Side-chain changes in a minibinder against a DUF6876 protein

The target was a DUF6876 domain-containing protein from Alphaproteobacteria.

Target sequence: MNALTKLDHFTGSENWYRHALVQRITYTDGVKYVADEAGAHWLVDIIATNQLEPKVKREEFQVWKLTVADGKGKVVCEDGNDNAVFSQDIDFTDFPEPGITMWLTDGVILLPSEY

Starting minibinder sequence: NNSDNIITNTVAYEHDGKQYSGKFVLDKKTLTAVFTIIKIWDFDKDKFIEIPAIIGTTRTFDLRKYGPKSDEDYFVLIAEFFQLMVEEKIAELQ

Predicted starting complex, target first:
């Protein structure tokens, strides 16, 4: 059973969790749920550590897309105009197809439903 | 470059208007972490700056006496040791 089929129940967040390696970055209850349930803390780590790069950091609103097919993934950060500013191939992942979209704004990683 | 026993990633520490970024290699088998300071962002100047005496500084820390038991424990120690490394290097140059 894919535990990620009910993410739209996350409409806001009661808690914010600080990223250990990049402490300006926090994430929401919904993001923590995804990371725990799908074993996807690595995705949160990718998002947070890339905030150390100016090309990514300068985008005030970031769309982070993980696409998954055939056990492989691709992580892309887009600006709000569908232009990619970062991408990384993921050689192997068991994250459920077709992947997931997360947003980052004001130093907070969140699910679109939580905005 | 994460294997079962080797974790490589980036860590940051902010001090006095600057963000120091380091790359670390953690060997979970030996409980040692090797850090290298790779970049400094100056928030006042809004750019990367070059401090040659600091960038490239490499240091090894032994985590064994702190008894880390999980990845979360390791990352907390990584952040603390990187902070110590940066602070000591800044102090050395003053």
């Amino acid at each position: 059973m894919n535990a990620l089929t009910k993410l739209d129940h996350f409409t806001g967040s009661e808690n914010w969790y600080r990223h250990a390696l990049v402490q300006r970055i926090t994430y929401t209850d919904g993001v923590k749920y995804v990371a725990d349930e799908a074993g996807a803390h690595w995705l949160v780590d990718i998002i947070a550590t890339n905030q150390l790069e100016p090309k990514v950091k300068r985008e005030e609103f970031q769309v982070w897309k993980l696409t998954v097919a055939d056990g492989k993934g691709k992580v892309v950060c887009e600006d709000g105009n569908d232009n990619a500013v970062f991408s990384q191939d993921i050689d192997f992942t068991d994250f459920p197809e077709p992947g997931i979209t997360m947003w980052l704004t004001d130093g907070v990683i969140l699910l679109p439903s939580e905005y | 470059n994460n294997s079962d026993n080797i974790i490589t990633n980036t860590v940051a520490y902010e001090h006095d208007g600057k963000q120091y970024s380091g790359k670390f290699v953690l060997d979970k088998k030996t409980l040692t972490a090797v850090f290298t300071i790779i970049k400094i962002w100056d928030f006042d100047k809004d750019k990367f700056i070059e401090i040659p005496a600091i960038i490239g500084t490499t240091r090894t820390f032994d985590l064994r006496k702190y008894g880390p038991k999980s990845d979360e424990d390791y990352f907390v120690l990584i952040a603390e040791f990187f902070q110590l490394m940066v602070e000591e290097k800044i102090a050395e140059l003053q």

All structures and binding outcomes described here were predicted by computer, and none was measured.

1. The first mutant carried Q19E in the binder's second strand, and the predicted effect was strongly positive. Gln19 had only grazed target Leu52, whereas Glu19 rested against it and formed salt bridges with target Arg24 and Lys57. Binder Glu14 gave up its own bridge to Arg24, but an acid within reach of both basic side chains probably more than repaid that loss. This mutant became the running best.

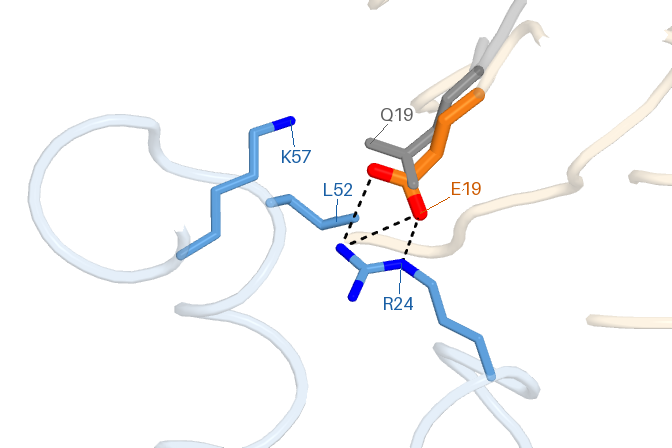
Q19E, with the old side chain in gray, the new one in orange, and target Arg24, Leu52 and Lys57 in blue. Only one of the repeated predictions is pictured each time, with dashes for its possible hydrogen bonds; only those that persist from model to model count as bonds in the text.

2. D46M, in the binder's fourth strand, had a large negative predicted effect. Neither aspartate nor methionine kept a steady hold on the target, so local contacts did not explain it. Elsewhere, binder Glu19 ceded its bridge with target Arg24 to binder Glu14 and left target Leu52, while binder Ala12 traded Leu52 for target Val22. The harm may therefore have been indirect, and Asp46 stayed.

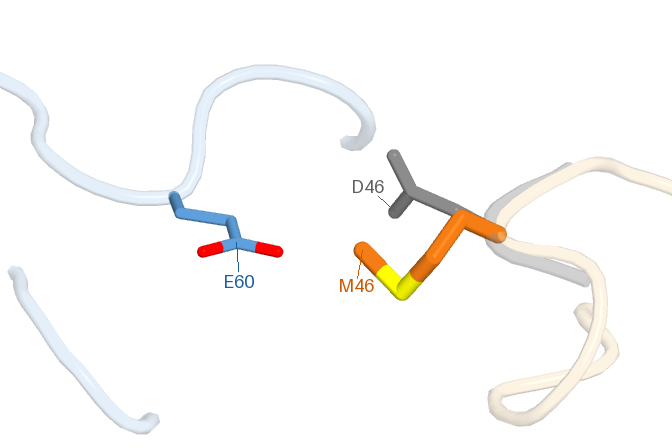
D46M near target Glu60, with the old binder laid onto the new pose.

3. For W41Y, in the binder's third strand, the predicted effect was negative. Trp41 had lain against both Pro54 and Lys57 of the target, but tyrosine reached only Lys57. The broader tryptophan ring seemed better able to span this helical patch, and it was retained.

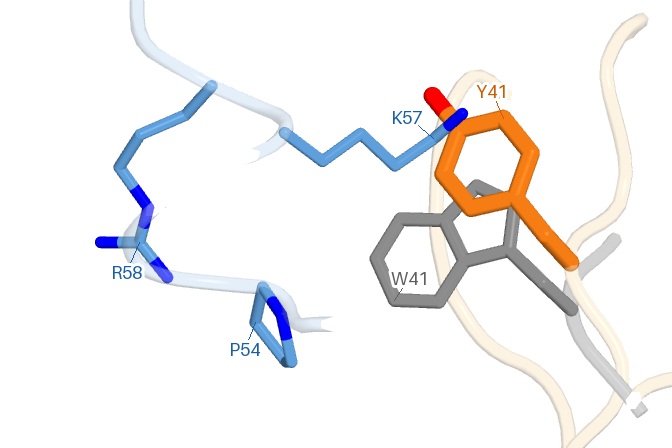
W41Y beside target Pro54, Lys57 and Arg58.

4. A12D put an acid in the binder's first strand, with a strongly negative predicted effect. Ala12 had made a backbone-to-backbone hydrogen bond with target Leu21 while nestling against target Leu52. The mutant could not be placed reliably on the target, perhaps because a larger, charged side chain did not fit where the chains ran so close. The change was dropped.

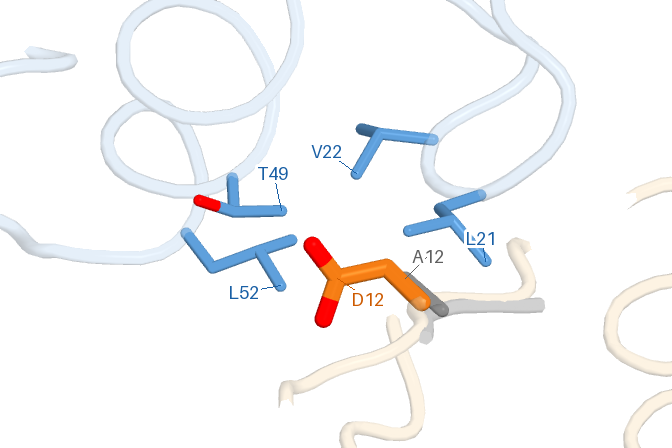
A12D laid onto the earlier design's pose, with target Leu21, Val22, Thr49 and Leu52.

5. This mutant combined V11W in the binder's first strand with F24Y in its second, and the predicted effect was negative by a wide margin. Val11 and Phe24 had both pressed against target Leu21, and no dependable binding arrangement emerged once they were replaced. Extra bulk or a new hydroxyl may have disturbed the hydrophobic pocket around that leucine, but the blame could not be divided. Neither change was kept.

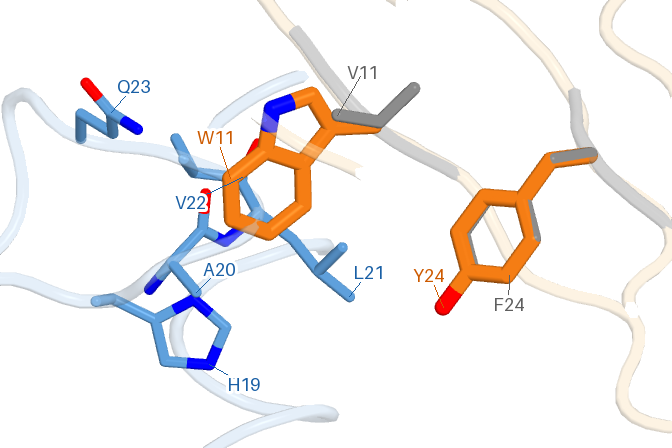
V11W and F24Y laid onto the earlier design's pose, with target residues His19 through Gln23.

6. The predicted effect of A12V, in the binder's first strand, was strongly negative. In place of alanine's close fit against target Leu21 and Leu52, there was again no trustworthy pose. Since uncharged valine failed as aspartate had, the likely common problem was size: there seemed to be little room beside the backbone hydrogen bond. Ala12 remained.

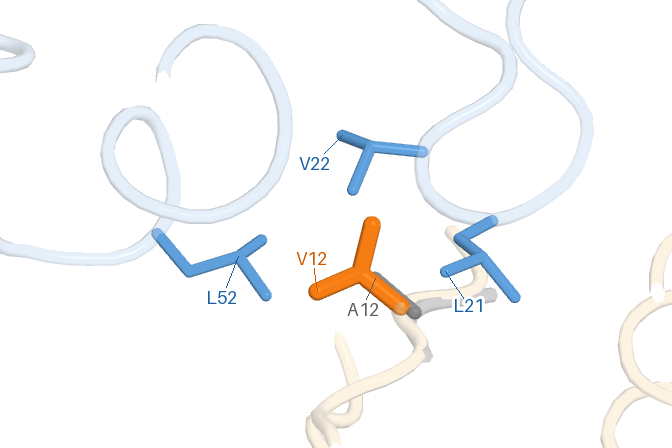
A12V laid onto the earlier design's pose, with target Leu21, Val22 and Leu52.

7. T10L, also in the binder's first strand, gave a positive predicted effect. Thr10 had leaned on target Leu52, and leucine preserved that contact while extending to target Thr49. Residues three apart can share a face of a helix, so the longer nonpolar side chain plausibly covered more of that face. T10L joined Q19E in the running best.

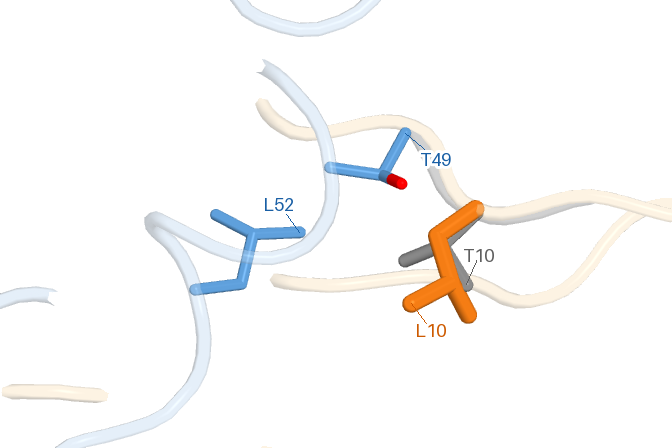
T10L beside target Thr49 and Leu52.

8. With I78R in the binder's helix, the predicted effect was large and negative. Ile78 had sat against target Leu21, whereas arginine merely brushed that residue and its neighbor Ala20. Binder Asp46 gained a salt bridge and a backbone hydrogen bond to target Arg58, and binder Ala79 met target Gln23. These additions apparently could not offset trading a snug nonpolar group for a charged one, and Ile78 stayed.

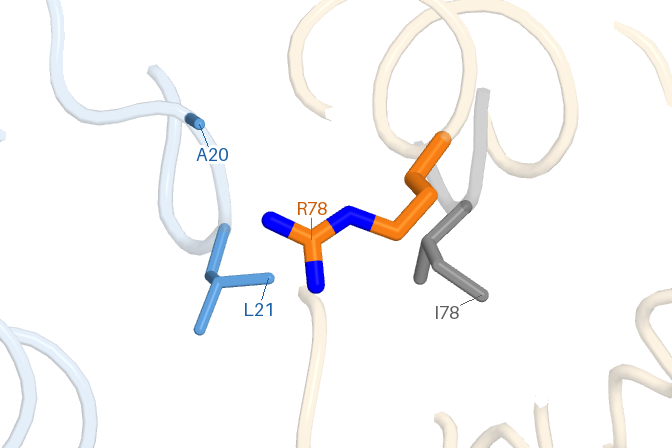
I78R beside target Ala20 and Leu21.

9. F24L shortened a side chain in the binder's second strand, and its predicted effect was strongly negative. Phenylalanine had reached target Leu21, but leucine made no lasting contact with the target, and binder Ile78 also lost touch with Leu21. Being hydrophobic was evidently insufficient here, and the ring's reach was probably needed to fill the pocket. The running best kept Phe24.

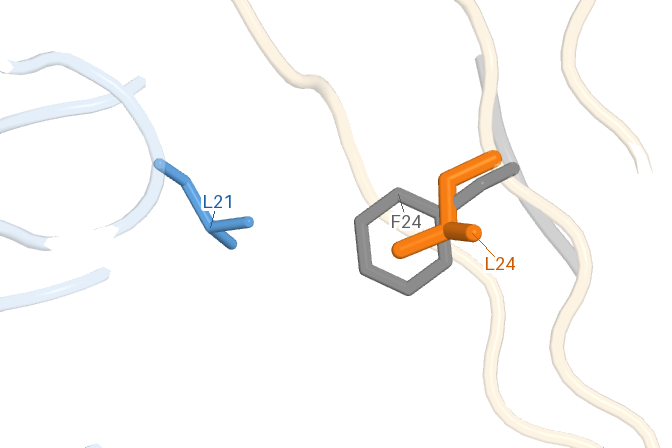
F24L near target Leu21.

10. F75M, in the binder's helix, was predicted to have an essentially neutral effect. Methionine lay against target Leu21 as phenylalanine had, suggesting that this side of the pocket did not require an aromatic ring. With no clear gain, the change was not carried forward.

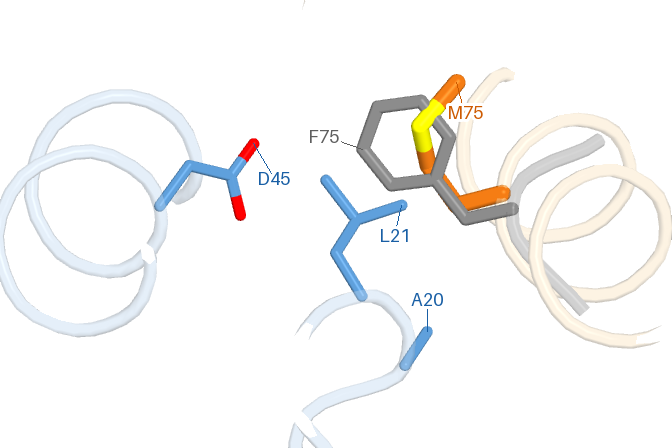
F75M with target Ala20, Leu21 and Asp45.

11. A negative predicted effect followed N9Y in the binder's first strand. Tyrosine kept asparagine's contact with target Leu21 and added target Asp45, while binder Phe43 settled against target Arg24. Binder Ile78, however, came away from Leu21. The large ring may have crowded the pocket, although the contacts gave no clear explanation. Asn9 was retained.

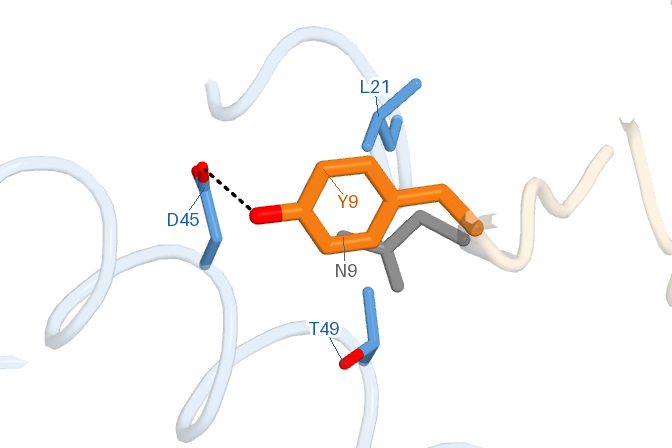
N9Y with target Leu21, Asp45 and Thr49.

12. V11K introduced a positive charge into the binder's first strand, and the predicted effect was strongly negative. Val11 had helped enclose target Leu21, and the mutant found no convincing position on the target. Burying lysine beside a leucine would strip water from its charge without supplying a partner, a likely reason for the result. The change was discarded.

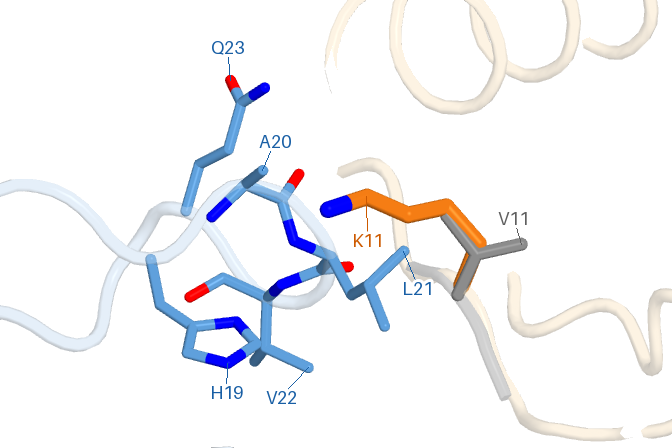
V11K laid onto the earlier design's pose, with target residues His19 through Gln23.

13. S21I in the binder's second strand and F75K in its helix together had a positive predicted effect. Binder Ser21 had scarcely reached target Leu52, whereas isoleucine fitted against it. Lys75 preserved phenylalanine's contact with target Leu21 and added packing and a salt bridge with target Asp45, as suits a hydrocarbon chain with a charged tip. Binder Glu72 also met target His41, though it came close to the like charge of Asp45. Either change or both could have produced the gain, and both entered the running best.

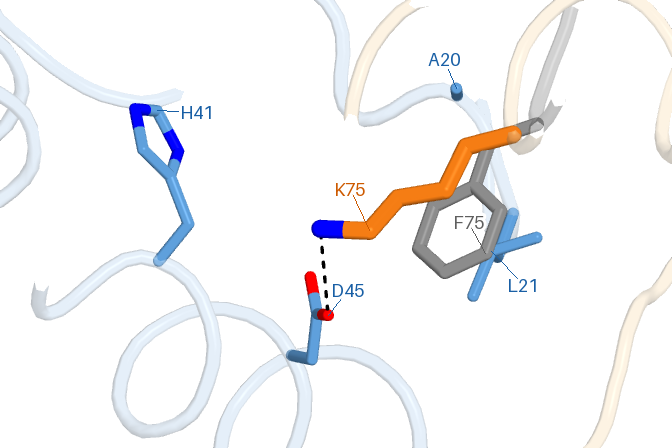
F75K with target Ala20, Leu21, His41 and Asp45.

14. Pairing W41E in the binder's third strand with F48Y in its fourth produced a large negative predicted effect. Glu41 formed a salt bridge with target Lys57 but lacked tryptophan's packing against that residue and target Pro54. Tyr48 stayed on Pro54 and added a hydrogen bond to the backbone of target Leu52, while binder Glu19 slipped off Leu52. Losing the tryptophan was a plausible cause, given W41Y, but these changes were not tested separately. Both were dropped.

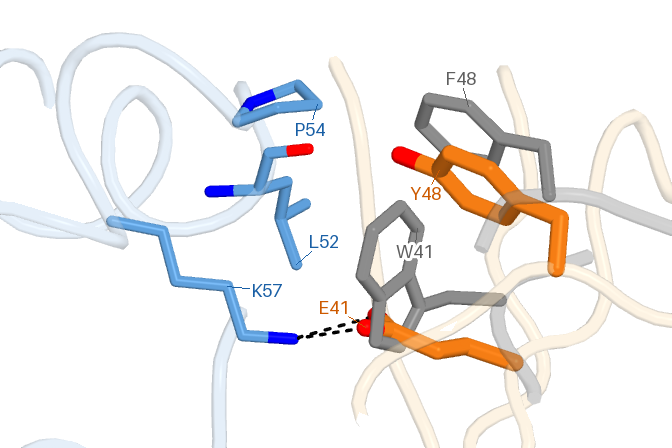
W41E and F48Y with target Leu52, Pro54 and Lys57.

15. The predicted effect of F43V, in a binder loop, was negligible. Phe43 had only skimmed target Arg24, and valine had no persistent target contact. Packing also lapsed between binder Glu19 and target Leu52, and between binder Lys75 and target Asp45, at no evident cost. This loop position appeared to contribute little, and the running best was unchanged.

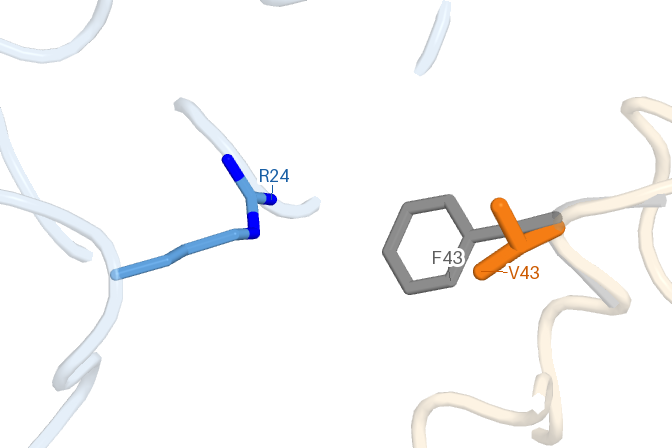
F43V near target Arg24.

16. L10M, in the binder's first strand, left predicted binding about where it was. Leucine had touched both Thr49 and Leu52 of the target, while methionine held only Thr49. Both reached Thr49 where the original threonine had not, hinting that this was the useful contact at this position. Leu10 stayed.

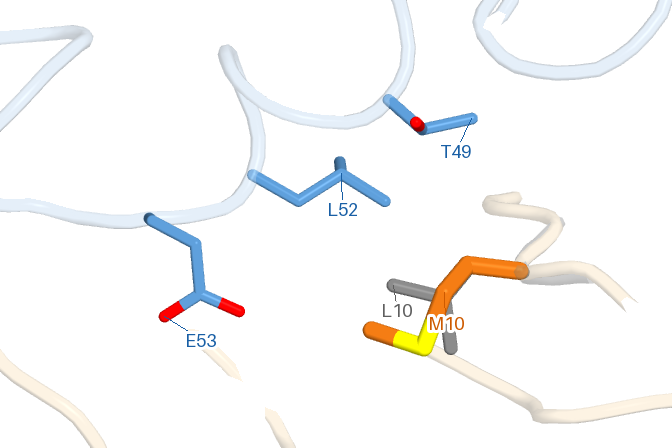
L10M with target Thr49, Leu52 and Glu53.

17. V11W and A12K altered adjacent residues of the binder's first strand, with a strongly negative predicted effect. Their old contacts with target Leu21 and Leu52 vanished as the binder adopted a different pose. Trp11 lay against target Asn81, while Lys12 formed a salt bridge with target Glu59 and hydrogen bonds with target Phe61, Asp79 and Asn81. These contacts more likely reflected displacement from the original site than a useful alternative. Neither change was kept.

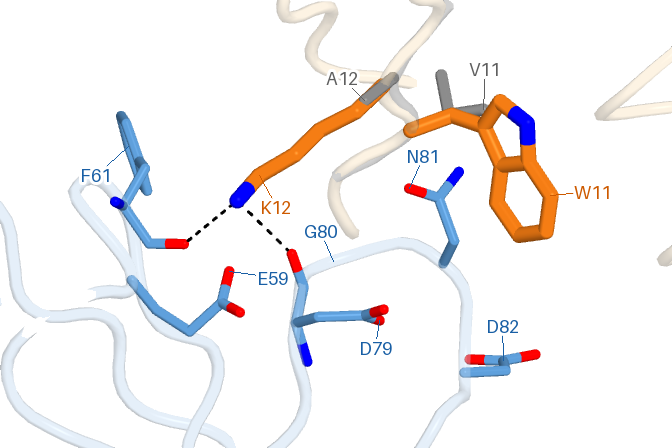
V11W and A12K with target Glu59, Phe61 and Asp79 through Asp82, with the old binder laid onto the new pose.

18. For V11I, in the binder's first strand, the predicted effect was roughly neutral. Isoleucine maintained valine's contact with target Leu21, although binder Ile78 lost its packing against Leu21 and binder Lys75 its packing against target Asp45. The position seemed to tolerate a slightly larger branched, nonpolar side chain without benefiting from it, so Val11 remained.

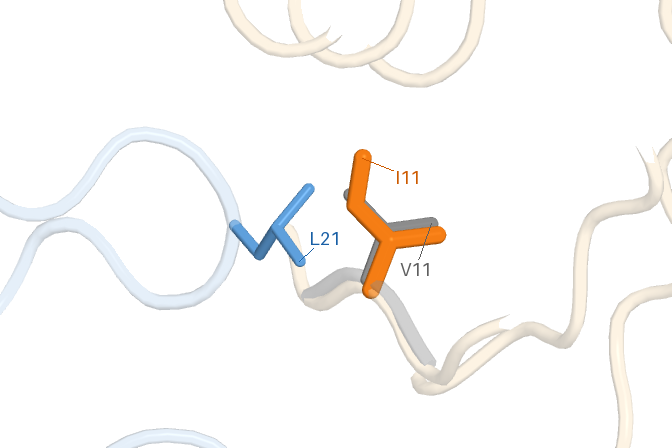
V11I beside target Leu21.

The best design overall was mutant 13, which carried Q19E, T10L, S21I and F75K. Its predicted binding was far better than that of the starting design, and its interface was modelled with confidence.

Final sequence: NNSDNIITNLVAYEHDGKEYIGKFVLDKKTLTAVFTIIKIWDFDKDKFIEIPAIIGTTRTFDLRKYGPKSDEDYKVLIAEFFQLMVEEKIAELQ

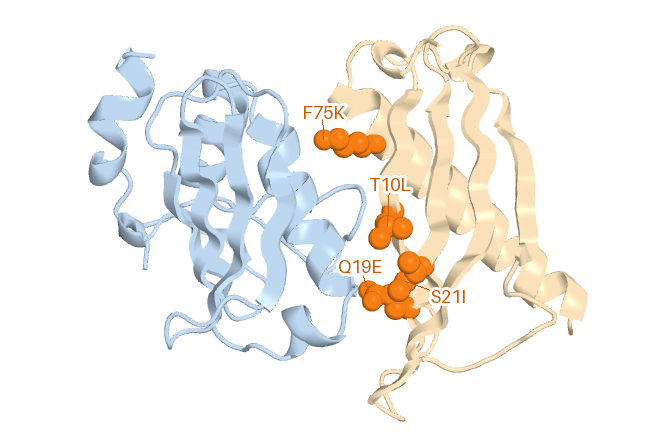
The whole final complex, with the target in pale blue, the binder in pale orange and the side chains that differ from the start as orange spheres.

The predictions favored a binder that enclosed target Leu21 with its own Asn9, Val11, Phe24, Lys75 and Ile78. Within that pocket, binder position 11 suited valine or isoleucine, position 24 a phenyl ring and position 78 a nonpolar side chain, while position 9 did better with asparagine than with bulky tyrosine. Position 75 was more permissive, accepting phenylalanine, methionine or, alongside S21I, a lysine paired with target Asp45. At binder position 12, whose backbone bonded to Leu21, small alanine was preferred to every alternative tried.

Beyond the pocket, the predictions favored leucine or methionine at binder position 10 to reach target Thr49, and a broad tryptophan at position 41 across target Pro54 and Lys57. The best design also placed Ile21 against target Leu52, Phe48 against Pro54 and Lys39 opposite target Glu53. The largest predicted gain came from an acid at binder position 19, facing target Arg24. The predictions argued against enlarging binder Ala12, putting positive charges at positions 11 or 78, shrinking Phe24 or Trp41, and assuming that a residue without steady target contacts, such as Asp46, was free to change.